The target was nuclear transport factor 2 from Hydroidolina, possibly a single domain of it, and the binder was a minibinder of 67 residues.

Target sequence: MDLQTAEAVAIAFCNHYYGMFDTDRSSLASLFYESSLMKFEGDTKIGVEAIMKKLLELPFKVVKHIPTTVDGQPTIDNGVLITVNGQLKTDDDPPHAFSEMFHLKNSGGGWIILNNAFRLSIHNS

Starting binder sequence: QKKKKSIQELYSFLFKRLGKIEELSAEILESLVKEAEKYQKEEPPNKPREYFMERLIEILKDKAKKQ

This is the structural model for those sequences.
């Protein structure tokens, strides 16, 4: 897979993922795999059930992701590595910078998340 | 309000089409570009979202020319 294709996938995925997350994050379950691994602020969740439980337990009513940079690159396993920086707005809280990573793999004509990592970027707030 | 939902639907549409990446011909890529340009002409996003869609369209156009 060439670099341009990986960039296109990264842009489309990022905006799709955050659109779904911010609208109804319960719908994200279809993007995760049985053995998908998420690191959330250093805490590890393995499998779609544990991942979705974590996302649905997050303590906010209204959320908005505002990505400012999206980088995508092909991986040797014919996947895409995606890195995102942006701002996260929750309820009436001040926005916080965040960084997030996704490793996507194509499975039967669709993309799935094999690995994810999320962190709030606190040092520059 | 309904306009923000439309742009999300466009990204979802494009993402799903890219799921068959080995099957992207010039014809398919041109079709994707036309769909994206149609939405962008009707309701161009503000600066941050505008950049991502413009970059995506540029990539798709360049790939279509190389097919």
């Amino acid at each position: 897979m060439d670099l341009q294709t990986a960039e296109a996938v990264a842009i489309a995925f990022c905006n799709h993922y955050y659109g779904m997350f911010d609208t109804d994050r319960s719908s994200l379950a279809s993007l995760f795999y049985e053995s998908s691994l998420m690191k959330f602020e250093g805490d590890t969740k393995i499998g779609v059930e544990a991942i979705m439980k974590k996302l649905l337990e997050l303590p906010f009513k209204v959320v908005k992701h505002i990505p400012t940079t999206v980088d995508g690159q092909p991986t040797i396993d014919n996947g895409v590595l995606i890195t995102v920086n942006g701002q996260l707005k929750t309820d009436d809280d001040p926005p916080h910078a965040f960084s997030e990573m996704f490793h996507l793999k194509n499975s039967g004509g669709g993309w799935i998340i094999l690995n994810n990592a999320f962190r709030l970027s606190i040092h520059n707030s | 309000q309904k306009k923000k939902k439309s742009i999300q639907e466009l990204y979802s549409f494009l993402f799903k089409r890219l799921g068959k990446i080995e099957e992207l011909s010039a014809e398919i890529l041109e079709s994707l570009v036309k769909e994206a340009e149609k939405y962008q002409k009707e309701e161009p996003p503000n600066k941050p979202r505008e950049y991502f869609m413009e970059r995506l369209i540029e990539i798709l156009k360049d790939k279509a020319k190389k097919q």

Every structure and every outcome described here was computed, not measured, so whether any of these designs truly binds remains unknown.

The first variant was M53Y, in helix 3 of the binder. Met53 made no steady contact with the target. The substitution is predicted to weaken binding, and the starting design remained the running best. Tyr53 found no steady target contact either, so the contacts do not explain the loss. An effect within the binder itself is possible, but nothing here shows one.

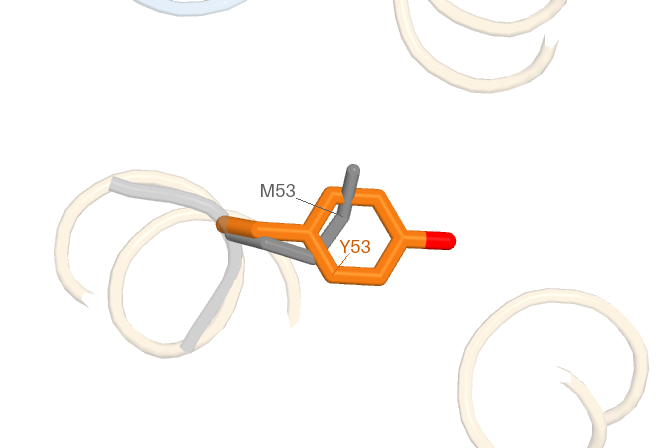
Close-up of M53Y, with the old side chain in gray and the new one in orange; no target residue, which would be blue, is close enough to be drawn. Only one of the repeated predictions is pictured each time, with dashes for its possible hydrogen bonds; the text goes by what most predictions agree on, which may be fewer bonds.

Next came Y11F, in helix 1 of the binder, where Tyr11 packed against the target's Asn15, a polar residue on a helix. This variant is predicted to bind much more weakly, and Tyr11 was kept. Phe11 still packed against Asn15, so the listed contact survived. The two side chains differ only by a hydroxyl group, which suggests that its polarity matters beside Asn15, although no hydrogen bond from Tyr11 was seen.

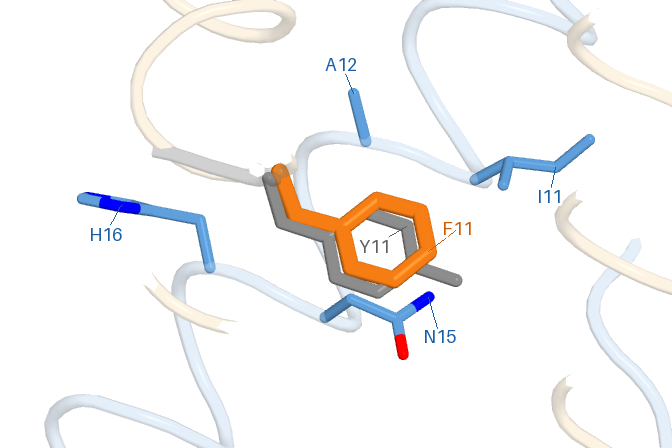
Close-up of Y11F with the target's Ile11, Ala12, Asn15 and His16.

I21V changed a binder loop residue, Ile21, that rested against the target's Thr5. The substitution is predicted to strengthen binding greatly, and Val21 was carried into the running best. Val21 packed against the target's Trp111 instead. Elsewhere, the binder's Arg55 exchanged its salt bridge with the target's Glu7 for a side-chain hydrogen bond to the backbone of Val70, and the binder's Ile59 no longer packed on Ala8. Perhaps the slightly smaller nonpolar side chain fitted this crowded edge better.

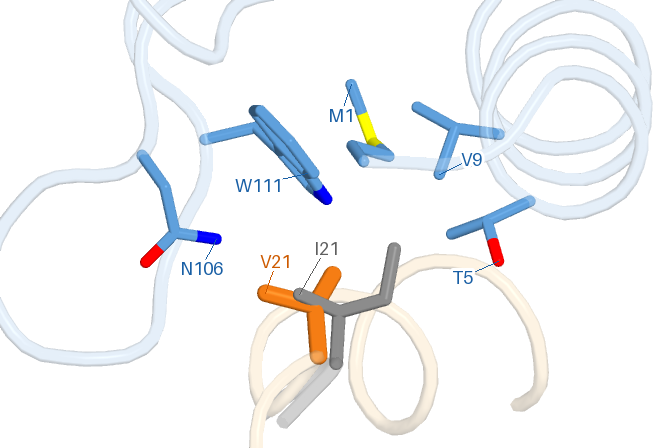
Close-up of I21V with the target's Met1, Thr5, Val9, Asn106 and Trp111.

R49E reversed a charge in the loop before helix 3 of the binder. Arg49 had no steady contact with the target. The substitution is predicted to be neutral, and Arg49 stayed. Glu49 came only marginally within reach of the target's Asn15. With so little contact before or after, the charge at this position probably had little to act on.

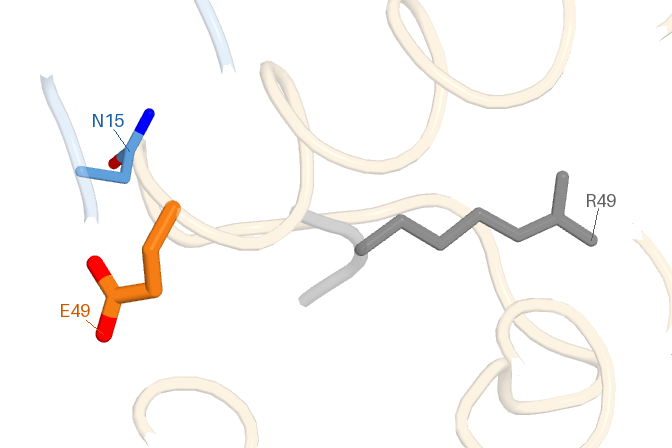
Close-up of R49E with the target's Asn15, the old binder laid onto the new pose.

In L56F, the residue replaced was a helix 3 leucine that packed against Ala8 and Ile11 on a target helix. The variant is predicted to bind much more weakly, so Leu56 was retained. Phe56 touched the same two residues, but other contacts shifted: the binder's Ser12 lost its packing on His16, Val21 its packing on Trp111, and Arg55 its hydrogen bond to the Val70 backbone, while Arg55 regained the salt bridge with Glu7. A likely reason is size, the larger aromatic ring being harder to accommodate in the same space.

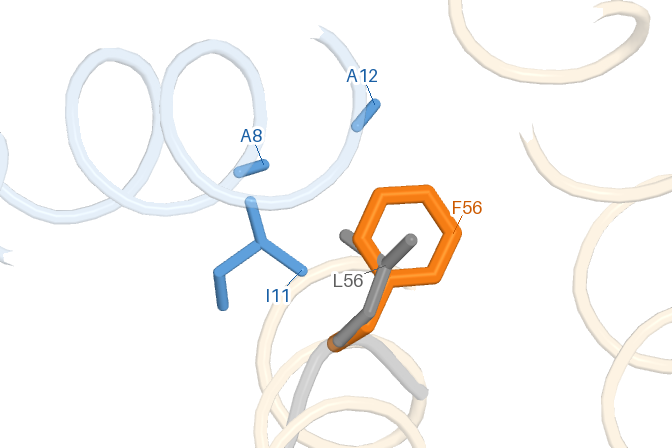
Close-up of L56F with the target's Ala8, Ile11 and Ala12.

K20D replaced a positive loop residue with a negative one. Lys20 of the binder made only slight contact with the target's Gly109. This substitution is predicted to be deleterious, and Lys20 was kept. Asp20 grazed Gly109 in the same way, but the backbone hydrogen bond from the binder's Leu18 to Trp111 disappeared, as did Val21's packing on Trp111. The binder's Arg49 also came near the target's Lys64, a like charge. The reversed charge may have disturbed this end of the interface, though the direct contact at position 20 does not show how.

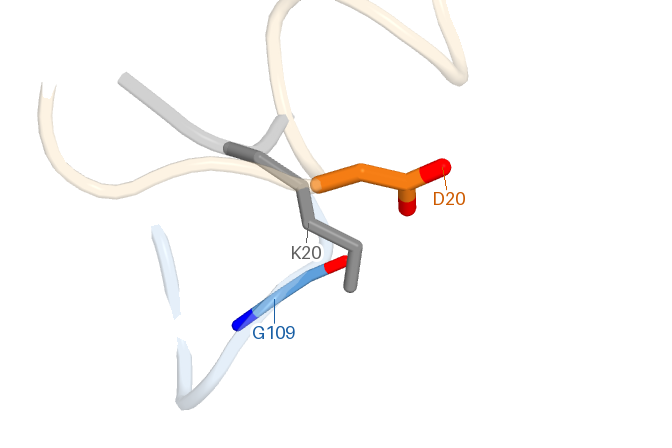
Close-up of K20D with the target's Gly109.

E22D/F52N joined two loop substitutions. Glu22 had no steady target contact, whereas Phe52 packed broadly on the target's Ile11, Pro67, Thr68, Thr69 and Val70. Together they are predicted to bind more tightly, and both Asp22 and Asn52 entered the running best. Asp22 still made no steady contact, and Asn52 kept only a slight touch on Ile11. The neighboring loop, however, gained a hydrogen bond from Lys47 to Asn15, packing of Pro48 on Thr68, and a backbone hydrogen bond from Tyr51 to Asn15, while Arg55 lost its bond to the Val70 backbone. Replacing the bulky Phe52 may have let the loop settle closer, but the pair was never separated, so neither substitution can be credited alone.

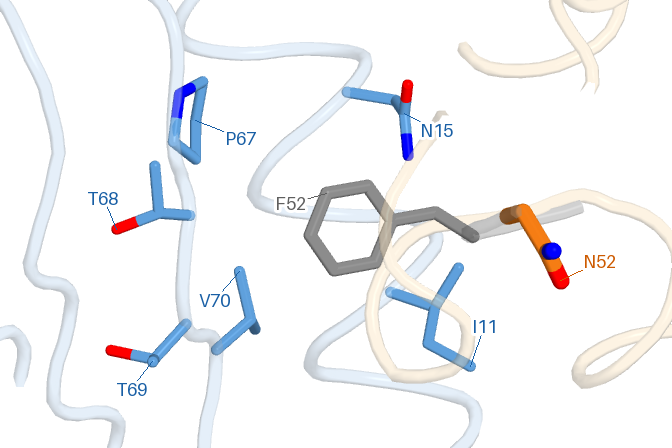
Close-up of F52N with the target's Ile11, Asn15, Pro67, Thr68, Thr69 and Val70.

K4R/Y11N paired a substitution near the binder's N-terminus with another at position 11. Lys4 had no steady target contact, and Tyr11 packed on Asn15. The pair is predicted to weaken binding greatly, and neither substitution was adopted. Arg4 lightly touched the target's Thr23, while Asn11 packed on His16 rather than Asn15. Ser12 lost its packing on His16, and Pro48 its packing on Thr68. Loss of the aromatic ring at position 11 is a plausible cause, but this variant alone cannot separate it from K4R.

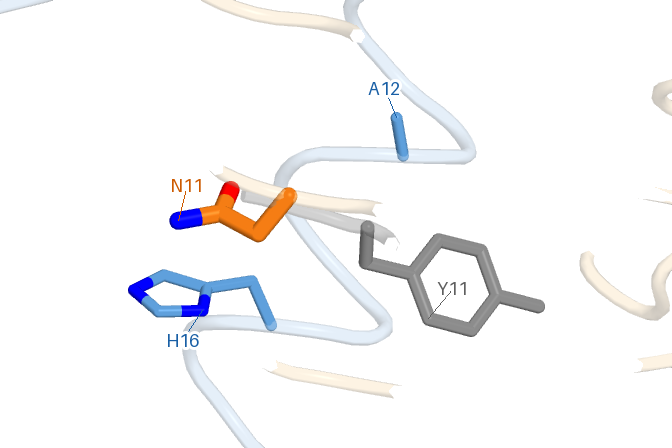
Close-up of Y11N from the K4R/Y11N variant with the target's Ala12 and His16, the old binder laid onto the new pose.

K66Q removed a positive charge near the end of helix 3 in the binder, where Lys66 only brushed the target's Gln4. The substitution is predicted to be neutral, and Lys66 stayed in place. Gln66 met Gln4 just as lightly, although the hydrogen bond between the binder's Asp62 and Gln4 was lost. The charge at position 66 therefore seems to contribute little.

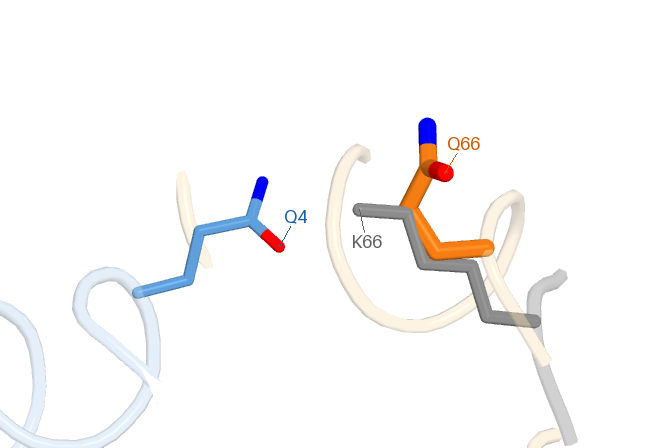
Close-up of K66Q with the target's Gln4.

Y11N was then tried by itself, with Tyr11 again packing on Asn15 beforehand. It is predicted to bind more weakly, and Tyr11 remained. Asn11 packed on both Asn15 and His16, and its side chain formed a hydrogen bond to the backbone of Asn15. The binder's Gln8 also gained a side-chain hydrogen bond to the His16 backbone and packing on Met20, while Ser12 lost its packing on His16. Polarity without the aromatic ring apparently did not suffice, just as the ring without its hydroxyl had not in Y11F. The loss was smaller than with K4R/Y11N, so K4R may have added to the harm there, though it was never tested alone.

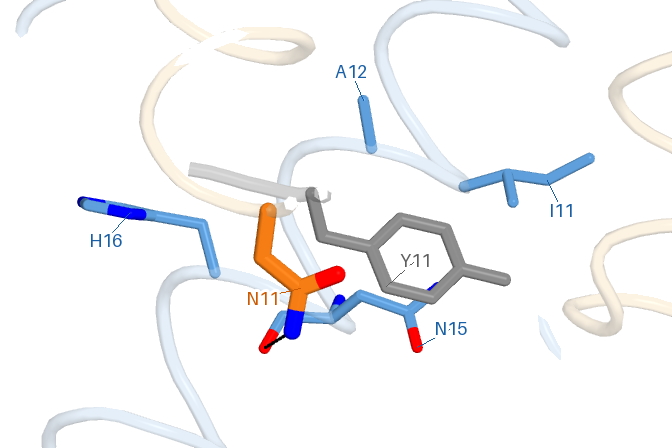
Close-up of Y11N on its own with the target's Ile11, Ala12, Asn15 and His16.

P48S altered the binder loop that follows helix 2, where Pro48 packed against the target's Thr68. The variant is predicted to bind more weakly, and Pro48 was kept. Ser48 still packed on Thr68 and even added a side-chain hydrogen bond to its backbone. At the same time, the binder's Glu50 came close to the target's Asp71, and this pairing of like charges may have offset the gain.

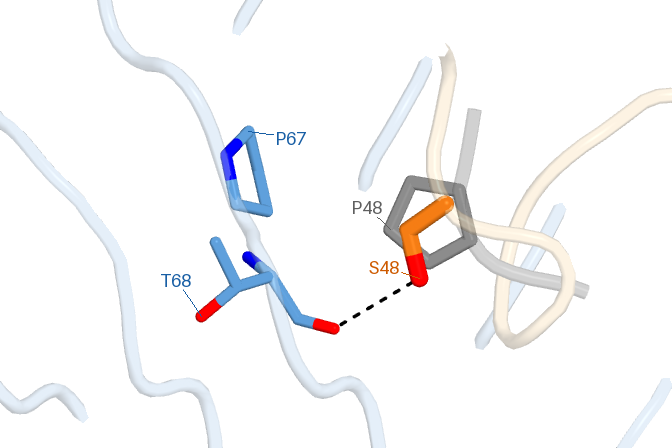
Close-up of P48S with the target's Pro67 and Thr68.

F15R placed a long, charged side chain at the middle of helix 1 in the binder. Phe15 packed on the target's Ala12, Phe13, His16, Leu31 and Trp111. The substitution is predicted to weaken binding greatly, and Phe15 was retained. Arg15 kept its packing on Phe13 and His16 and made a side-chain hydrogen bond to the Trp111 backbone, but lost touch with Ala12 and Leu31. Hydrogen bonds from Ser12 to His16, from the Leu18 backbone to Trp111 and from Asp62 to Gln4 also vanished. A positive charge is probably a poor replacement for an aromatic ring among these largely nonpolar neighbors.

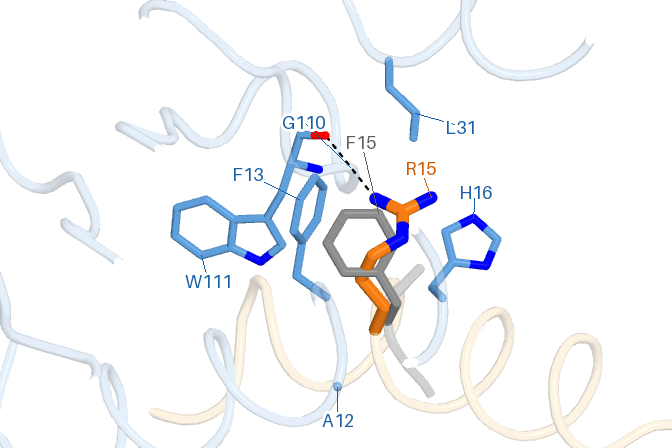
Close-up of F15R with the target's Ala12, Phe13, His16, Leu31, Gly110 and Trp111.

Q8L exchanged a polar residue for a nonpolar one near the start of helix 1, where the binder's Gln8 packed on the target's Gly19. It is predicted to be neutral, and Gln8 stayed. Leu8 packed on Gly19 and also on Met20. A backbone hydrogen bond to Trp111 passed from Leu18 to Phe15. The added nonpolar contact may simply have balanced the loss of polarity.

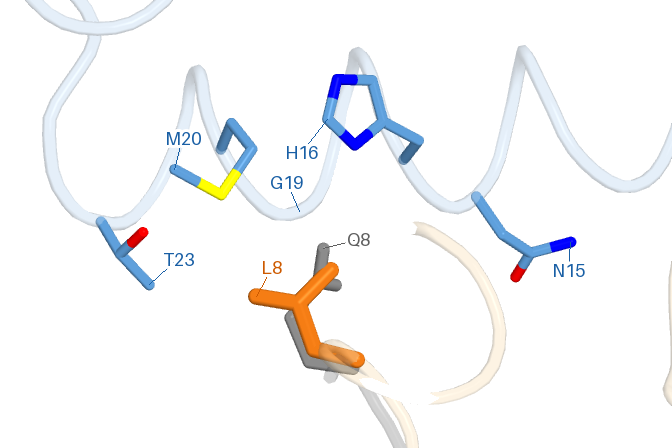
Close-up of Q8L on its own with the target's Asn15, His16, Gly19, Met20 and Thr23.

D62E lengthened an acidic side chain in helix 3 without changing its charge. Asp62 of the binder had a hydrogen bond to the target's Gln4. The effect on binding is predicted to be negligible, and Asp62 was kept. Glu62 made only slight contact with Gln4, its hydrogen bond gone. That bond was also missing in the neutral K66Q variant, so it appears to be worth little.

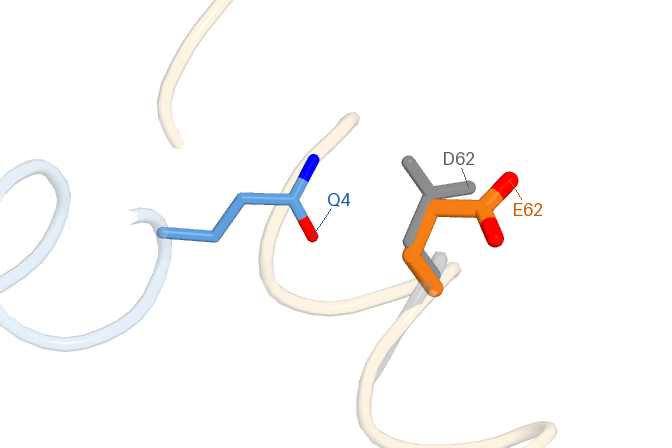
Close-up of D62E with the target's Gln4.

G19Y put a large aromatic side chain at the end of helix 1, where Gly19 of the binder made a backbone hydrogen bond to the target's Asn106. The predicted binding was essentially unchanged, and Gly19 remained. Tyr19 packed on Asn106, Gly109 and Trp111, but the backbone bonds from position 19 to Asn106 and from Leu18 to Trp111 were lost. The binder's Lys63 gained packing on Thr5, while its Asp22 came near the target's like-charged Asp2. The new aromatic contacts probably offset the lost bonds.

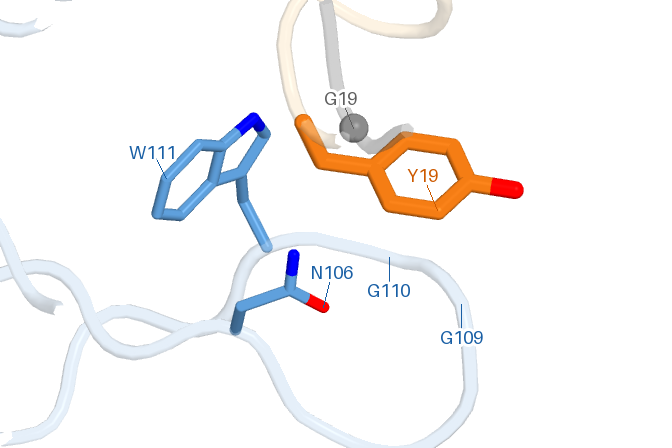
Close-up of G19Y with the target's Asn106, Gly109, Gly110 and Trp111.

Q8L/R49E combined two substitutions already seen separately. Gln8 packed on Gly19, and Arg49 had no steady target contact. The pair is predicted to bind much more weakly, and the running best stood unchanged. Leu8 again packed on Gly19 and Met20, and Glu49 lightly touched Asn15 and Lys64 of the target. Lost were Ser12's packing on His16, Phe15's packing on Leu31 and Lys47's hydrogen bond to Asn15. Each substitution had been neutral alone, but R49E was tested before E22D/F52N reshaped the nearby loop contacts. The cause could thus be the pairing or the changed surroundings, and the contacts do not decide between them.

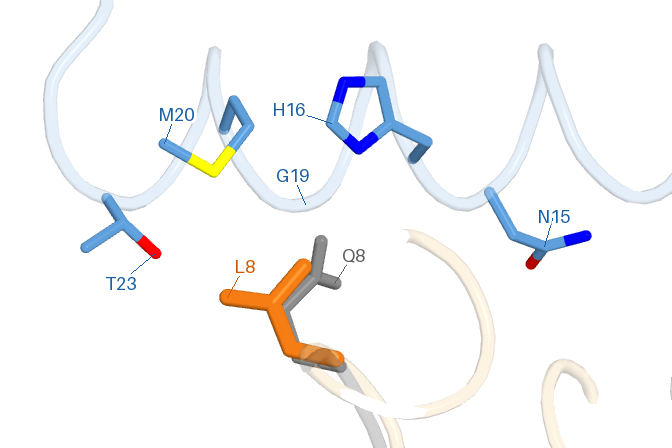
Close-up of Q8L from the Q8L/R49E variant with the target's Asn15, His16, Gly19, Met20 and Thr23.

The overall best design was therefore the starting binder with I21V/E22D/F52N, predicted to bind much more tightly than the start.

Final binder sequence: QKKKKSIQELYSFLFKRLGKVDELSAEILESLVKEAEKYQKEEPPNKPREYNMERLIEILKDKAKKQ

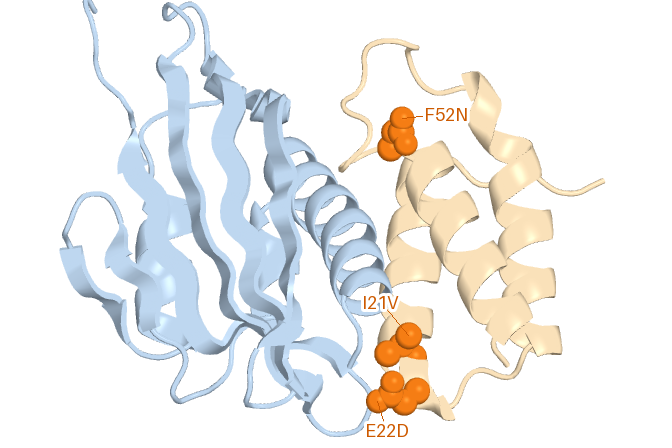
The whole final complex, with the target in pale blue, the binder in pale orange and the side chains that differ from the start as orange spheres.

For this target, the predictions favor a binder whose helix 1 supplies an aromatic, nonpolar residue at position 15, set among Ala12, Phe13, His16, Leu31 and Trp111, and a tyrosine at position 11 beside Asn15. At position 11, both the ring and the hydroxyl seem to count, since neither phenylalanine nor asparagine matched tyrosine. In helix 3, a leucine at position 56 is favored against Ala8 and Ile11, and the larger phenylalanine is best avoided.

In the loops, the predictions favor valine over isoleucine at position 21, proline over serine at position 48, and lysine over aspartate at position 20. They also favor Asp22 and Asn52 as a pair, with their separate contributions unresolved. Broad packing by Phe52 was evidently not essential, and its removal accompanied new contacts from Lys47, Pro48 and Tyr51.

Positions 8, 19, 62 and 66 tolerated the single substitutions tried, so they seem to offer some freedom. Position 49 did so only in the earlier background, and Q8L/R49E is best avoided. Met53 is also better left alone, for reasons the contacts do not reveal. Above all, the predictions disfavor placing a charge where Phe15 sits, and they caution that an added hydrogen bond, as in Y11N, P48S or F15R, need not repay what a substitution takes away.